# Designing a minibinder against a Hyphomicrobiales phosphatase

The binder covers three neighboring features of this phosphatase: a protruding loop rich in tryptophan and arginine, a helical patch bearing further arginines, and a pocket lined with histidines and aromatic rings. The structures and binding outcomes described here all come from calculation rather than experiment.

Target sequence: MRLWLFSDLHLDLSRTPWTPEAIPEADVAVVAGDIGQGLADTVSWLAATVRPAMPVVLVAGNHEFYGGAVDEERALGREAAKRQDIVLLDDESAVVAGCTFSGCTLWTDYSLDGGEARPARMSAALHGLNDHRRIASTQHPAWRRFWPEDALRLHDASRLFLEDALLRVDPPGGRSRPHVVVTHHAPSPLSIAAAYAGSALNAAFASELGAFVQAARPDLWVHGHTHAAFDYRLGDTRVVCNPRGYEGERTGFAPGLVVNVG

Starting binder, 82 residues: MTKEEKAEKLIKEFKKISEEQFEEFKKKYDGKGEKLIELIEDLQDNIEDEEILKALGDILFKVMQDYYEDYDKKHPDDKYNH

Folding the sequences together gives this model.
């Protein structure tokens, strides 16, 4: 099974149009979010650009929610994905081309630096990140800001989903197919580039899920968000991030990156 | 002054604003945009009237978009805003 992996194209922030120069030979495109602003628009771009060549598995990144409310963007994205044959995973699993995919945005629990630091890390996120300036938690009855507490609630729901999918529904040791996890936010402090060491904002980008990953043993975990490329192991699980990042940013992006599972 | 009375006063002031007058409104709160946002959010947390909440939400959205658009122009290289 050949998986073409990428994330963080940020097409809405590019001054020049970007498309892949060549689509690699692969069985599934695995897209770890932040293609652009607006989840339905991300779906439409993938449907026009990538889906003609292969099946597409997608999770939303934080930028897909910019300018909207979380639940409304999720509903619009879900409708667009059904219409345009994109496999959008939102605390959901699907079998695509003989591989099981489990996907969610994931967000964060702000516990990367320990539970006692969590309030301070949530405060740093509130004041330092565009997520809490550009995203609404709801627009009904009225527009309200998306708070770090909202991200934490979404993270907790995604953790319960992943535990159920990988430990109960498809437990290790009995799997008939490779099982790939796709998230936008990172599952480990190992996905924090050295340039960001010591930042109070790191807890907003990554969570410490190493124990879960080593117990659940997915074949591959794909993520985005960090704007730095990673390829490492947590126990028996390979963790890969292949982000384009912002225009002009040096992330280590490999536009044709294909990895094998199974 | 009650939270409802403060909210109604702010909503009344905001409803008087035409597009041409919005630039003058922004000057009144220049350098104070974060405090205005904090005021609106405090009012949202303490008011139950849906019509007042809707009006506060519209104001909050517009003020936040304007305030952070200016912020982004002044801080274009903020690497921690992925």
């Amino acid at each position: 099974m050949r998986l073409w992996l990428f994330s963080d194209l940020h097409l809405d922030l590019s001054r020049t149009p970007w498309t892949p120069e060549a689509i690699p030979e692969a069985d599934v495109a695995v897209v770890a979010g932040d293609i652009g602003q607006g989840l339905a628009d991300t779906v439409s771009w993938l449907a026009a650009t990538v889906r003609p060549a292969m099946p597409v598995v997608l999770v939303a990144g934080n930028h897909e929610f910019y300018g909207g409310a979380v639940d409304e963007e999720r509903a619009l994205g879900r409708e667009a994905a059904k219409r345009q044959d994109i496999v959008l995973l939102d605390d959901e699993s699907a079998v695509v081309a003989g591989c099981t995919f489990s996907g969610c945005t994931l967000w964060t629990d702000y516990s990367l630096d320990g539970g006692e630091a969590r309030p301070a890390r949530m405060s740093a996120a509130l004041h330092g990140l565009n997520d809490h300036r550009r995203i609404a938690s709801t627009q009904h009855p009225a527009w309200r800001r998306f708070w770090p507490e909202d991200a934490l609630r979404l993270h907790d729901a995604s953790r319960l989903f992943l535990e159920d999918a990988l430990l109960r529904v498809d437990p290790p040791g009995g799997r008939s197919r490779p099982h790939v996890v796709v998230t936008h936010h990172a599952p480990s402090p190992l996905s924090i580039a050295a340039a960001y060491a010591g930042s109070a904002l790191n807890a907003a980008f990554a969570s410490e899920l190493g124990a879960f990953v080593q117990a659940a043993r997915p074949d591959l975990w794909v993520h985005g968000h960090t704007h730095a490329a990673f390829d490492y192991r947590l126990g028996d699980t390979r963790v890969v991030c292949n982000p384009r990042g912002y225009e002009g940013e040096r992330t280590g992006f490999a536009p044709g990156l294909v990895v094998n599972v199974g | 002054m009650t939270k409802e009375e403060k909210a109604e006063k702010l909503i009344k002031e905001f409803k008087k604003i035409s597009e041409e007058q919005f630039e003058e409104f922004k000057k009144k709160y220049d350098g104070k945009g974060e405090k205005l946002i904090e005021l609106i959010e405090d009012l949202q947390d303490n008011i139950e009237d849906e019509e007042i909440l809707k009006a506060l939400g519209d104001i909050l959205f517009k003020v936040m978009q304007d305030y952070y658009e200016d912020y982004d122009k002044k801080h274009p290289d903020d690497k921690y805003n992925h």

Initially, helices 3 and 4 of the binder lie against the target's P141–W147 loop, helix 4 also reaches the target's R133, and the C-terminal tail occupies the pocket. Each mutant is compared with the parent sequence, the best design up to that point, and mutations are carried forward only when they improve on it.

## The loop edge and the tail pocket

K54E is computed to be neutral. This helix 4 position only grazes the target's P141 and A142, whether it holds lysine or glutamate. With no charged partner there, the reversal of charge probably has little to act on.

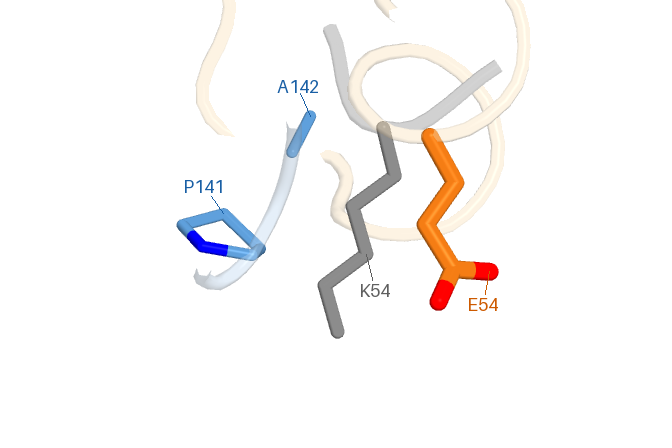
K54E beside target P141 and A142, with the old side chain gray, the new one orange and target residues blue, as in all the close-ups. In every panel, a dashed line is a polar contact in that particular model; the text counts only contacts that most of the models share.

With H82I, the modelled interface is about as good as before. The terminal histidine packs against the target's Y196, F205, T226 and H227 and hydrogen bonds to the backbone of H225. Isoleucine gives up that bond and the Y196 contact, but packs against H225 and Y246 and keeps a main-chain bond to H63. Nonpolar bulk apparently substitutes for the imidazole ring.

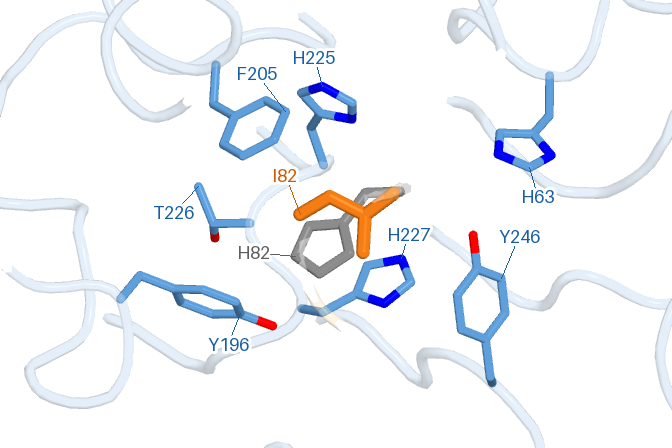
H82I among target H63, Y196, F205, H225, T226, H227 and Y246.

Y80K is expected neither to help nor to hurt. The tyrosine rests on the target's Y196, S199, L201 and F205, whereas lysine merely brushes Y196. The binder's N81 also loses its contacts with target residues G128 through N130, so even an extensive set of tail contacts seems dispensable.

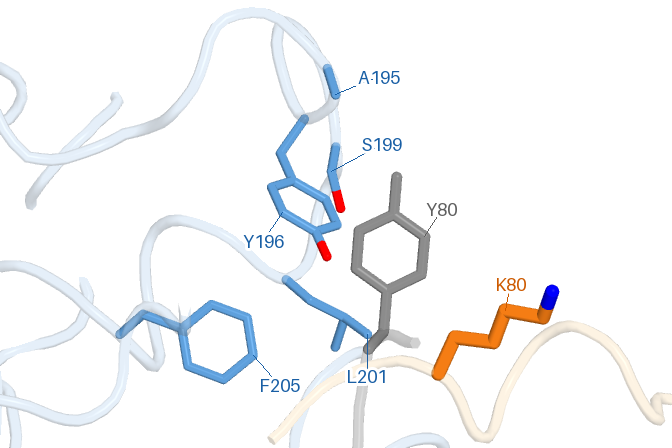
Y80K near target Y196, S199, L201 and F205.

The calculation is similarly indifferent to Y80I. Isoleucine retains packing on the target's Y196, L201 and F205 and adds a main-chain hydrogen bond to G128. The binder's K79 replaces N81 against target G128 and N130, though this brings it near the like-charged R133. The tail seems to have several equivalent arrangements.

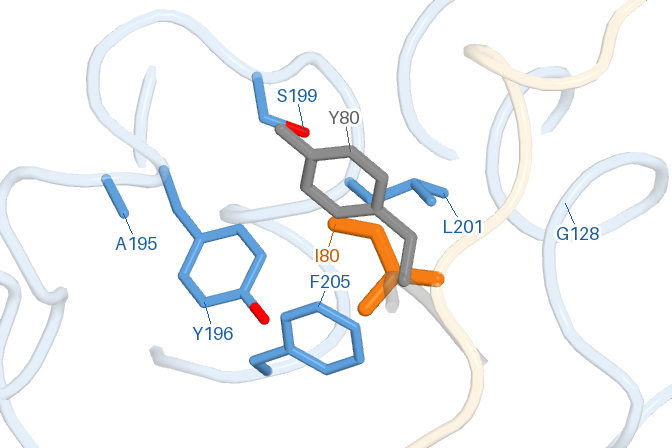
Y80I with target G128, Y196, L201 and F205.

N81L leaves the predicted stability of the complex essentially unchanged. Asparagine hydrogen bonds to the backbone of target G128 and N130, which a leucine side chain cannot do. Leucine instead packs against the target's L129 and L201, perhaps offsetting the lost polar contacts.

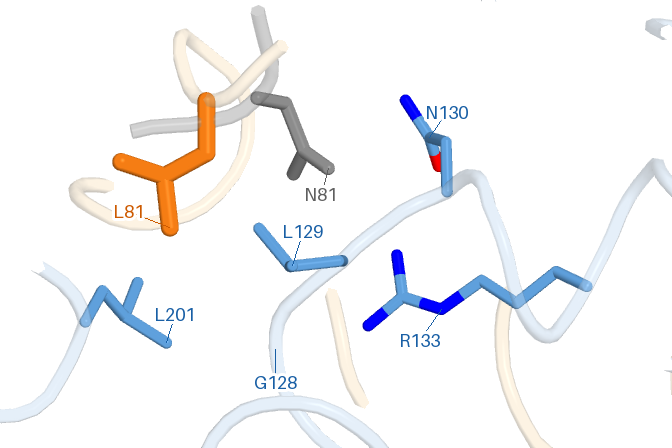
N81L beside target G128, L129, N130 and L201.

## Around the tryptophan loop

L53A makes no appreciable computed difference. Both leucine and alanine sit at the fringe of the interface, in marginal contact with the target's A142, so shortening this helix 4 side chain removes little packing.

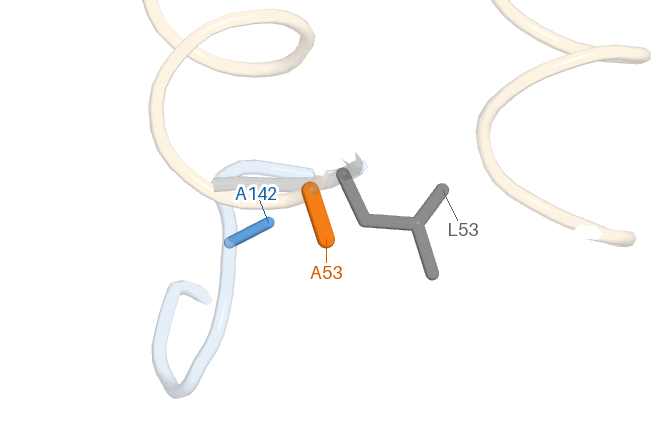
L53A next to target A142.

F61K is predicted to stabilize the complex and enters the parent sequence. Phenylalanine and lysine both pack against the target's W143 from helix 4, so the contacts alone do not explain the gain. One possibility is that lysine lays its methylene groups on the indole ring while presenting a charged tip to water.

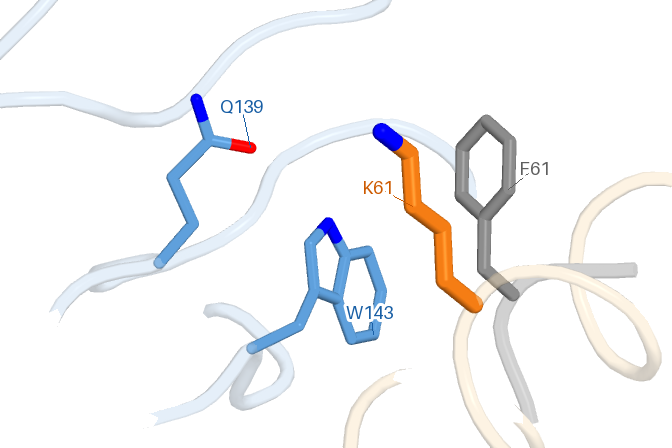
F61K with target Q139 and W143.

L60V is disfavored by the calculation. Valine still touches the target's W143, but the surrounding contacts rearrange. The binder's I37 and E41 move onto W143 as K61 leaves it, and its E34 pairs with target R145, while its Q44 and D45 lose their contacts with target R144. Leucine's extra reach may keep both helices in register with the loop; valine is also less suited to a helix.

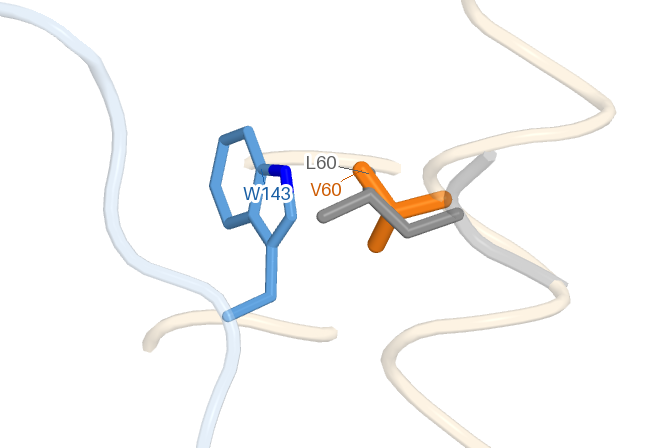
L60V against target W143, with the old binder superimposed on the new pose.

For D78E, the computed result matches the parent. Neither acid makes a lasting contact with the target from this tail position, and the mutation preserves the charge while adding only a methylene group.

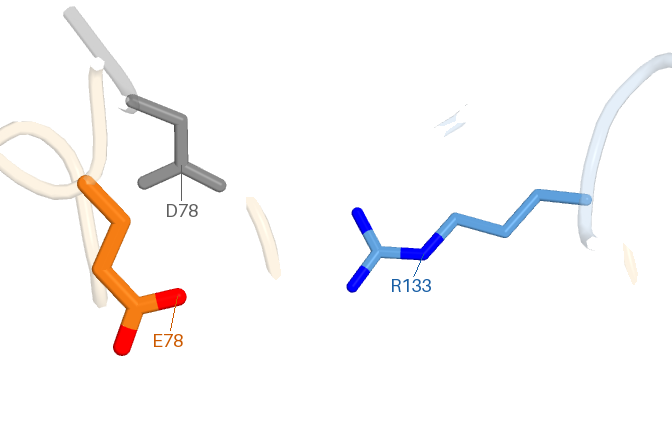
D78E in the vicinity of target R133.

M64E is computed to be strongly unfavorable, and the binder can no longer be placed on the target with confidence. From helix 4, methionine packs against the target's R133, W143 and R145. Two nearby arginines might seem to invite an acid, but their side chains also offer nonpolar surface. Glutamate probably fails to replace the packing and pays heavily for shedding water.

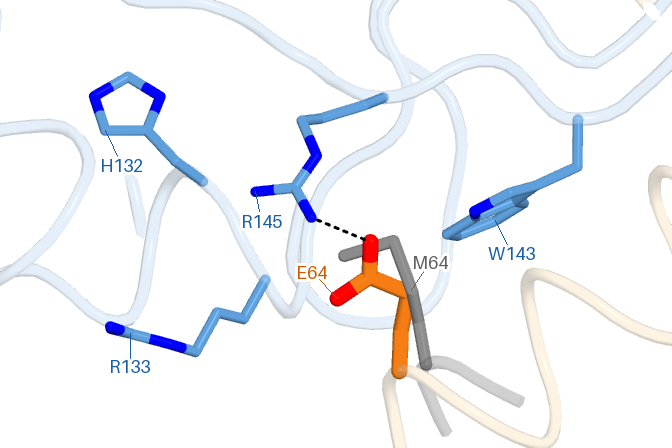
M64E among target H132, R133, W143 and R145.

## The arginine patch and its flanks

Y71S has no notable effect on the modelled interface. In this parent, the helix 4 tyrosine only skims the target's R133, and serine makes no persistent contact, so little is given up.

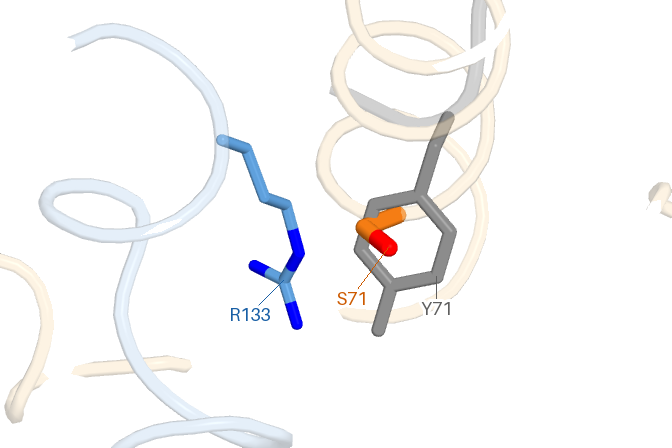
Y71S near target R133.

With Y68Q, the modelled interface improves greatly, and the mutation joins F61K in the parent sequence. Tyrosine at this helix 4 position simply packs on the target's R133. Glutamine hydrogen bonds to N130 and R133 and packs against both R133 and R134. The binder's Y67 also gains contact with target R133, although its D72 loses a salt bridge to target R134. A slender, neutral amide seems to suit this polar patch because it can lie along the arginines and hydrogen bond as well.

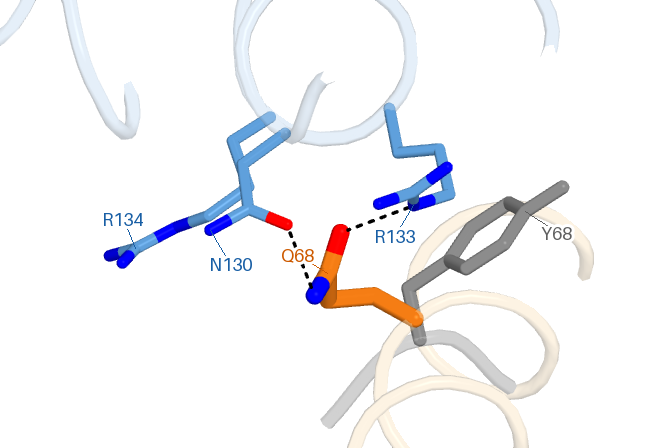
Y68Q with target N130, R133 and R134.

The double mutation E41F+K61R is expected to hurt binding. On helix 3, glutamate packs against and hydrogen bonds to the target's W147, whereas phenylalanine lies on R133 and R145 in a shifted pose. The binder's R61 stays on target W143 and forms a salt bridge with target E72, but its D45 loses the bridge to target R144. The shift may account for the penalty, which cannot be assigned to either mutation alone.

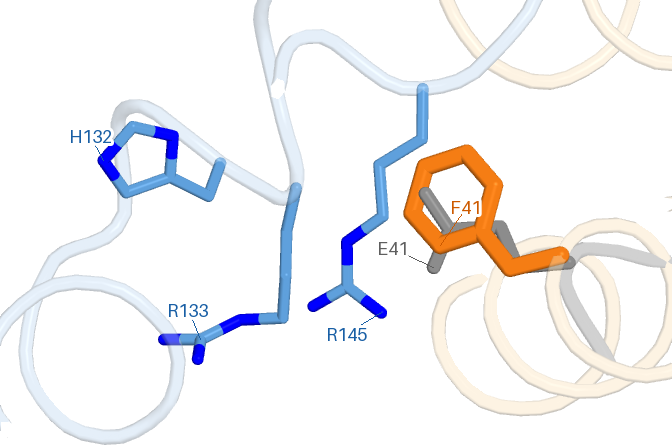
E41F near target H132, R133 and R145, with the old binder superimposed on the new pose.

E41R+Y80D is favored by the calculation, and both mutations pass into the parent sequence. Arginine gives up the glutamate's hydrogen bond to target W147, but still packs on that ring and forms a salt bridge with target E149. The binder's I37 now touches W147 too. In the tail, aspartate exchanges tyrosine's packing for glancing contact with target Y196 and F205. The new charge pair is a plausible source of the gain, since earlier changes at position 80 were neutral, but neither mutation is tested separately.

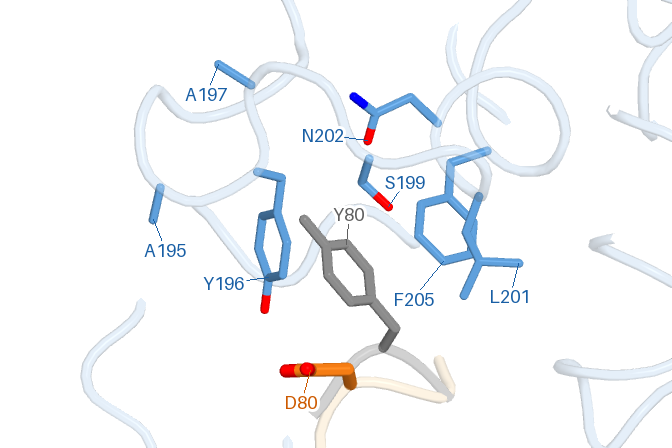
Y80D near target Y196, S199, L201 and F205.

Y71E is predicted to destabilize the complex. Tyrosine now packs on the target's R133, and glutamate does likewise without forming a salt bridge. The tail rearranges, with the binder's N81 losing its contacts to target N130 and Y246, while its K79 and H82 engage Y246. Because serine was tolerated in an earlier parent, the cost may reflect the added charge or the changed background rather than a general need for tyrosine.

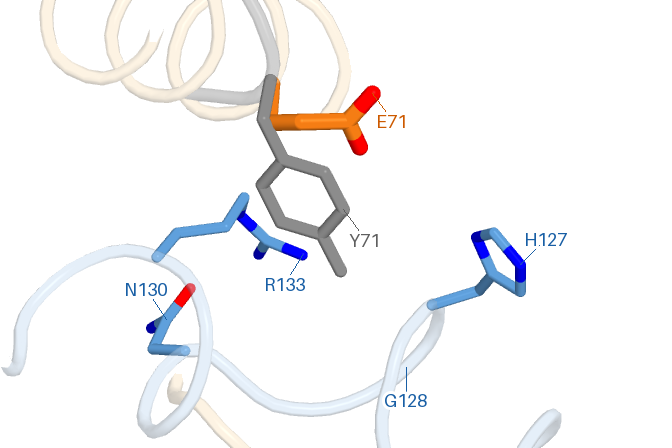
Y71E with target H127, G128, N130 and R133.

With D72L, the modelled interface deteriorates sharply. Neither aspartate nor leucine at this helix 4 position holds a steady contact with the target. The binder's N81 again lets go of target N130 and Y246, but N81L lost these contacts without penalty in an earlier parent, so they hardly explain so large an effect. The aspartate may attract the target's arginine patch from a distance, or help set the path of the tail.

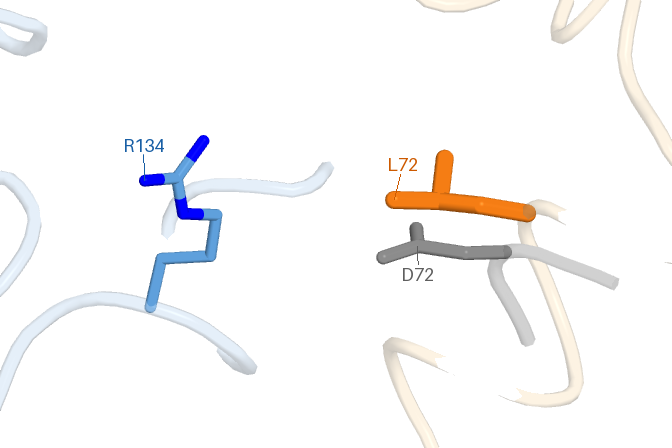
D72L near target R134.

## The assembled interface

The best design carries E41R+F61K+Y68Q+Y80D. It is computed to be far more favorable than the starting binder, and its interface is predicted with confidence.

Final sequence: MTKEEKAEKLIKEFKKISEEQFEEFKKKYDGKGEKLIELIRDLQDNIEDEEILKALGDILKKVMQDYQEDYDKKHPDDKDNH

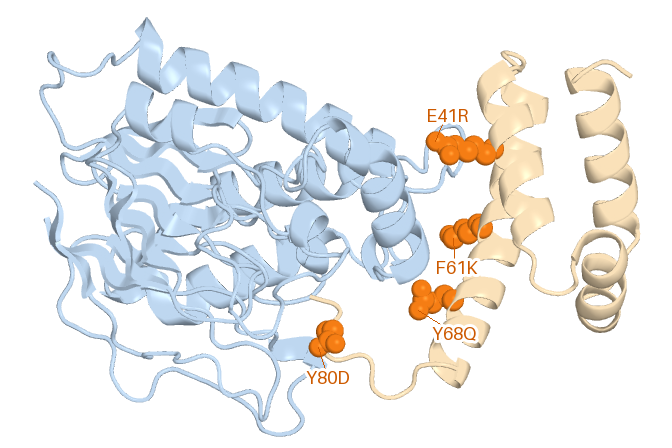
The final complex, with the target pale blue, the binder pale orange and side chains that differ from the start shown as orange spheres.

The predictions favor a binder that grips the target's W143 loop and the adjoining arginines. At the center, they call for methionine at binder position 64 and leucine at 60, with lysine preferred to phenylalanine at 61. Glutamine at 68, hydrogen bonding to target R133 and lying against R134, gives the largest computed gain. On helix 3, arginine at 41 suits the target's W147 and E149, although its support comes only from the pairing with Y80D. The binder's Q44 and D45 engage target R144; they are never mutated, but the D45 salt bridge is lost in two disfavored mutants.

The calculations argue against an acid at 64 or, in the final background, at 71, against valine at 60, and against E41F+K61R. They also favor keeping aspartate at 72, despite its lack of steady contact. Binder positions 53, 54 and 78 tolerate the changes tried, and tail positions 80 to 82 accept quite different side chains even though they touch the target extensively.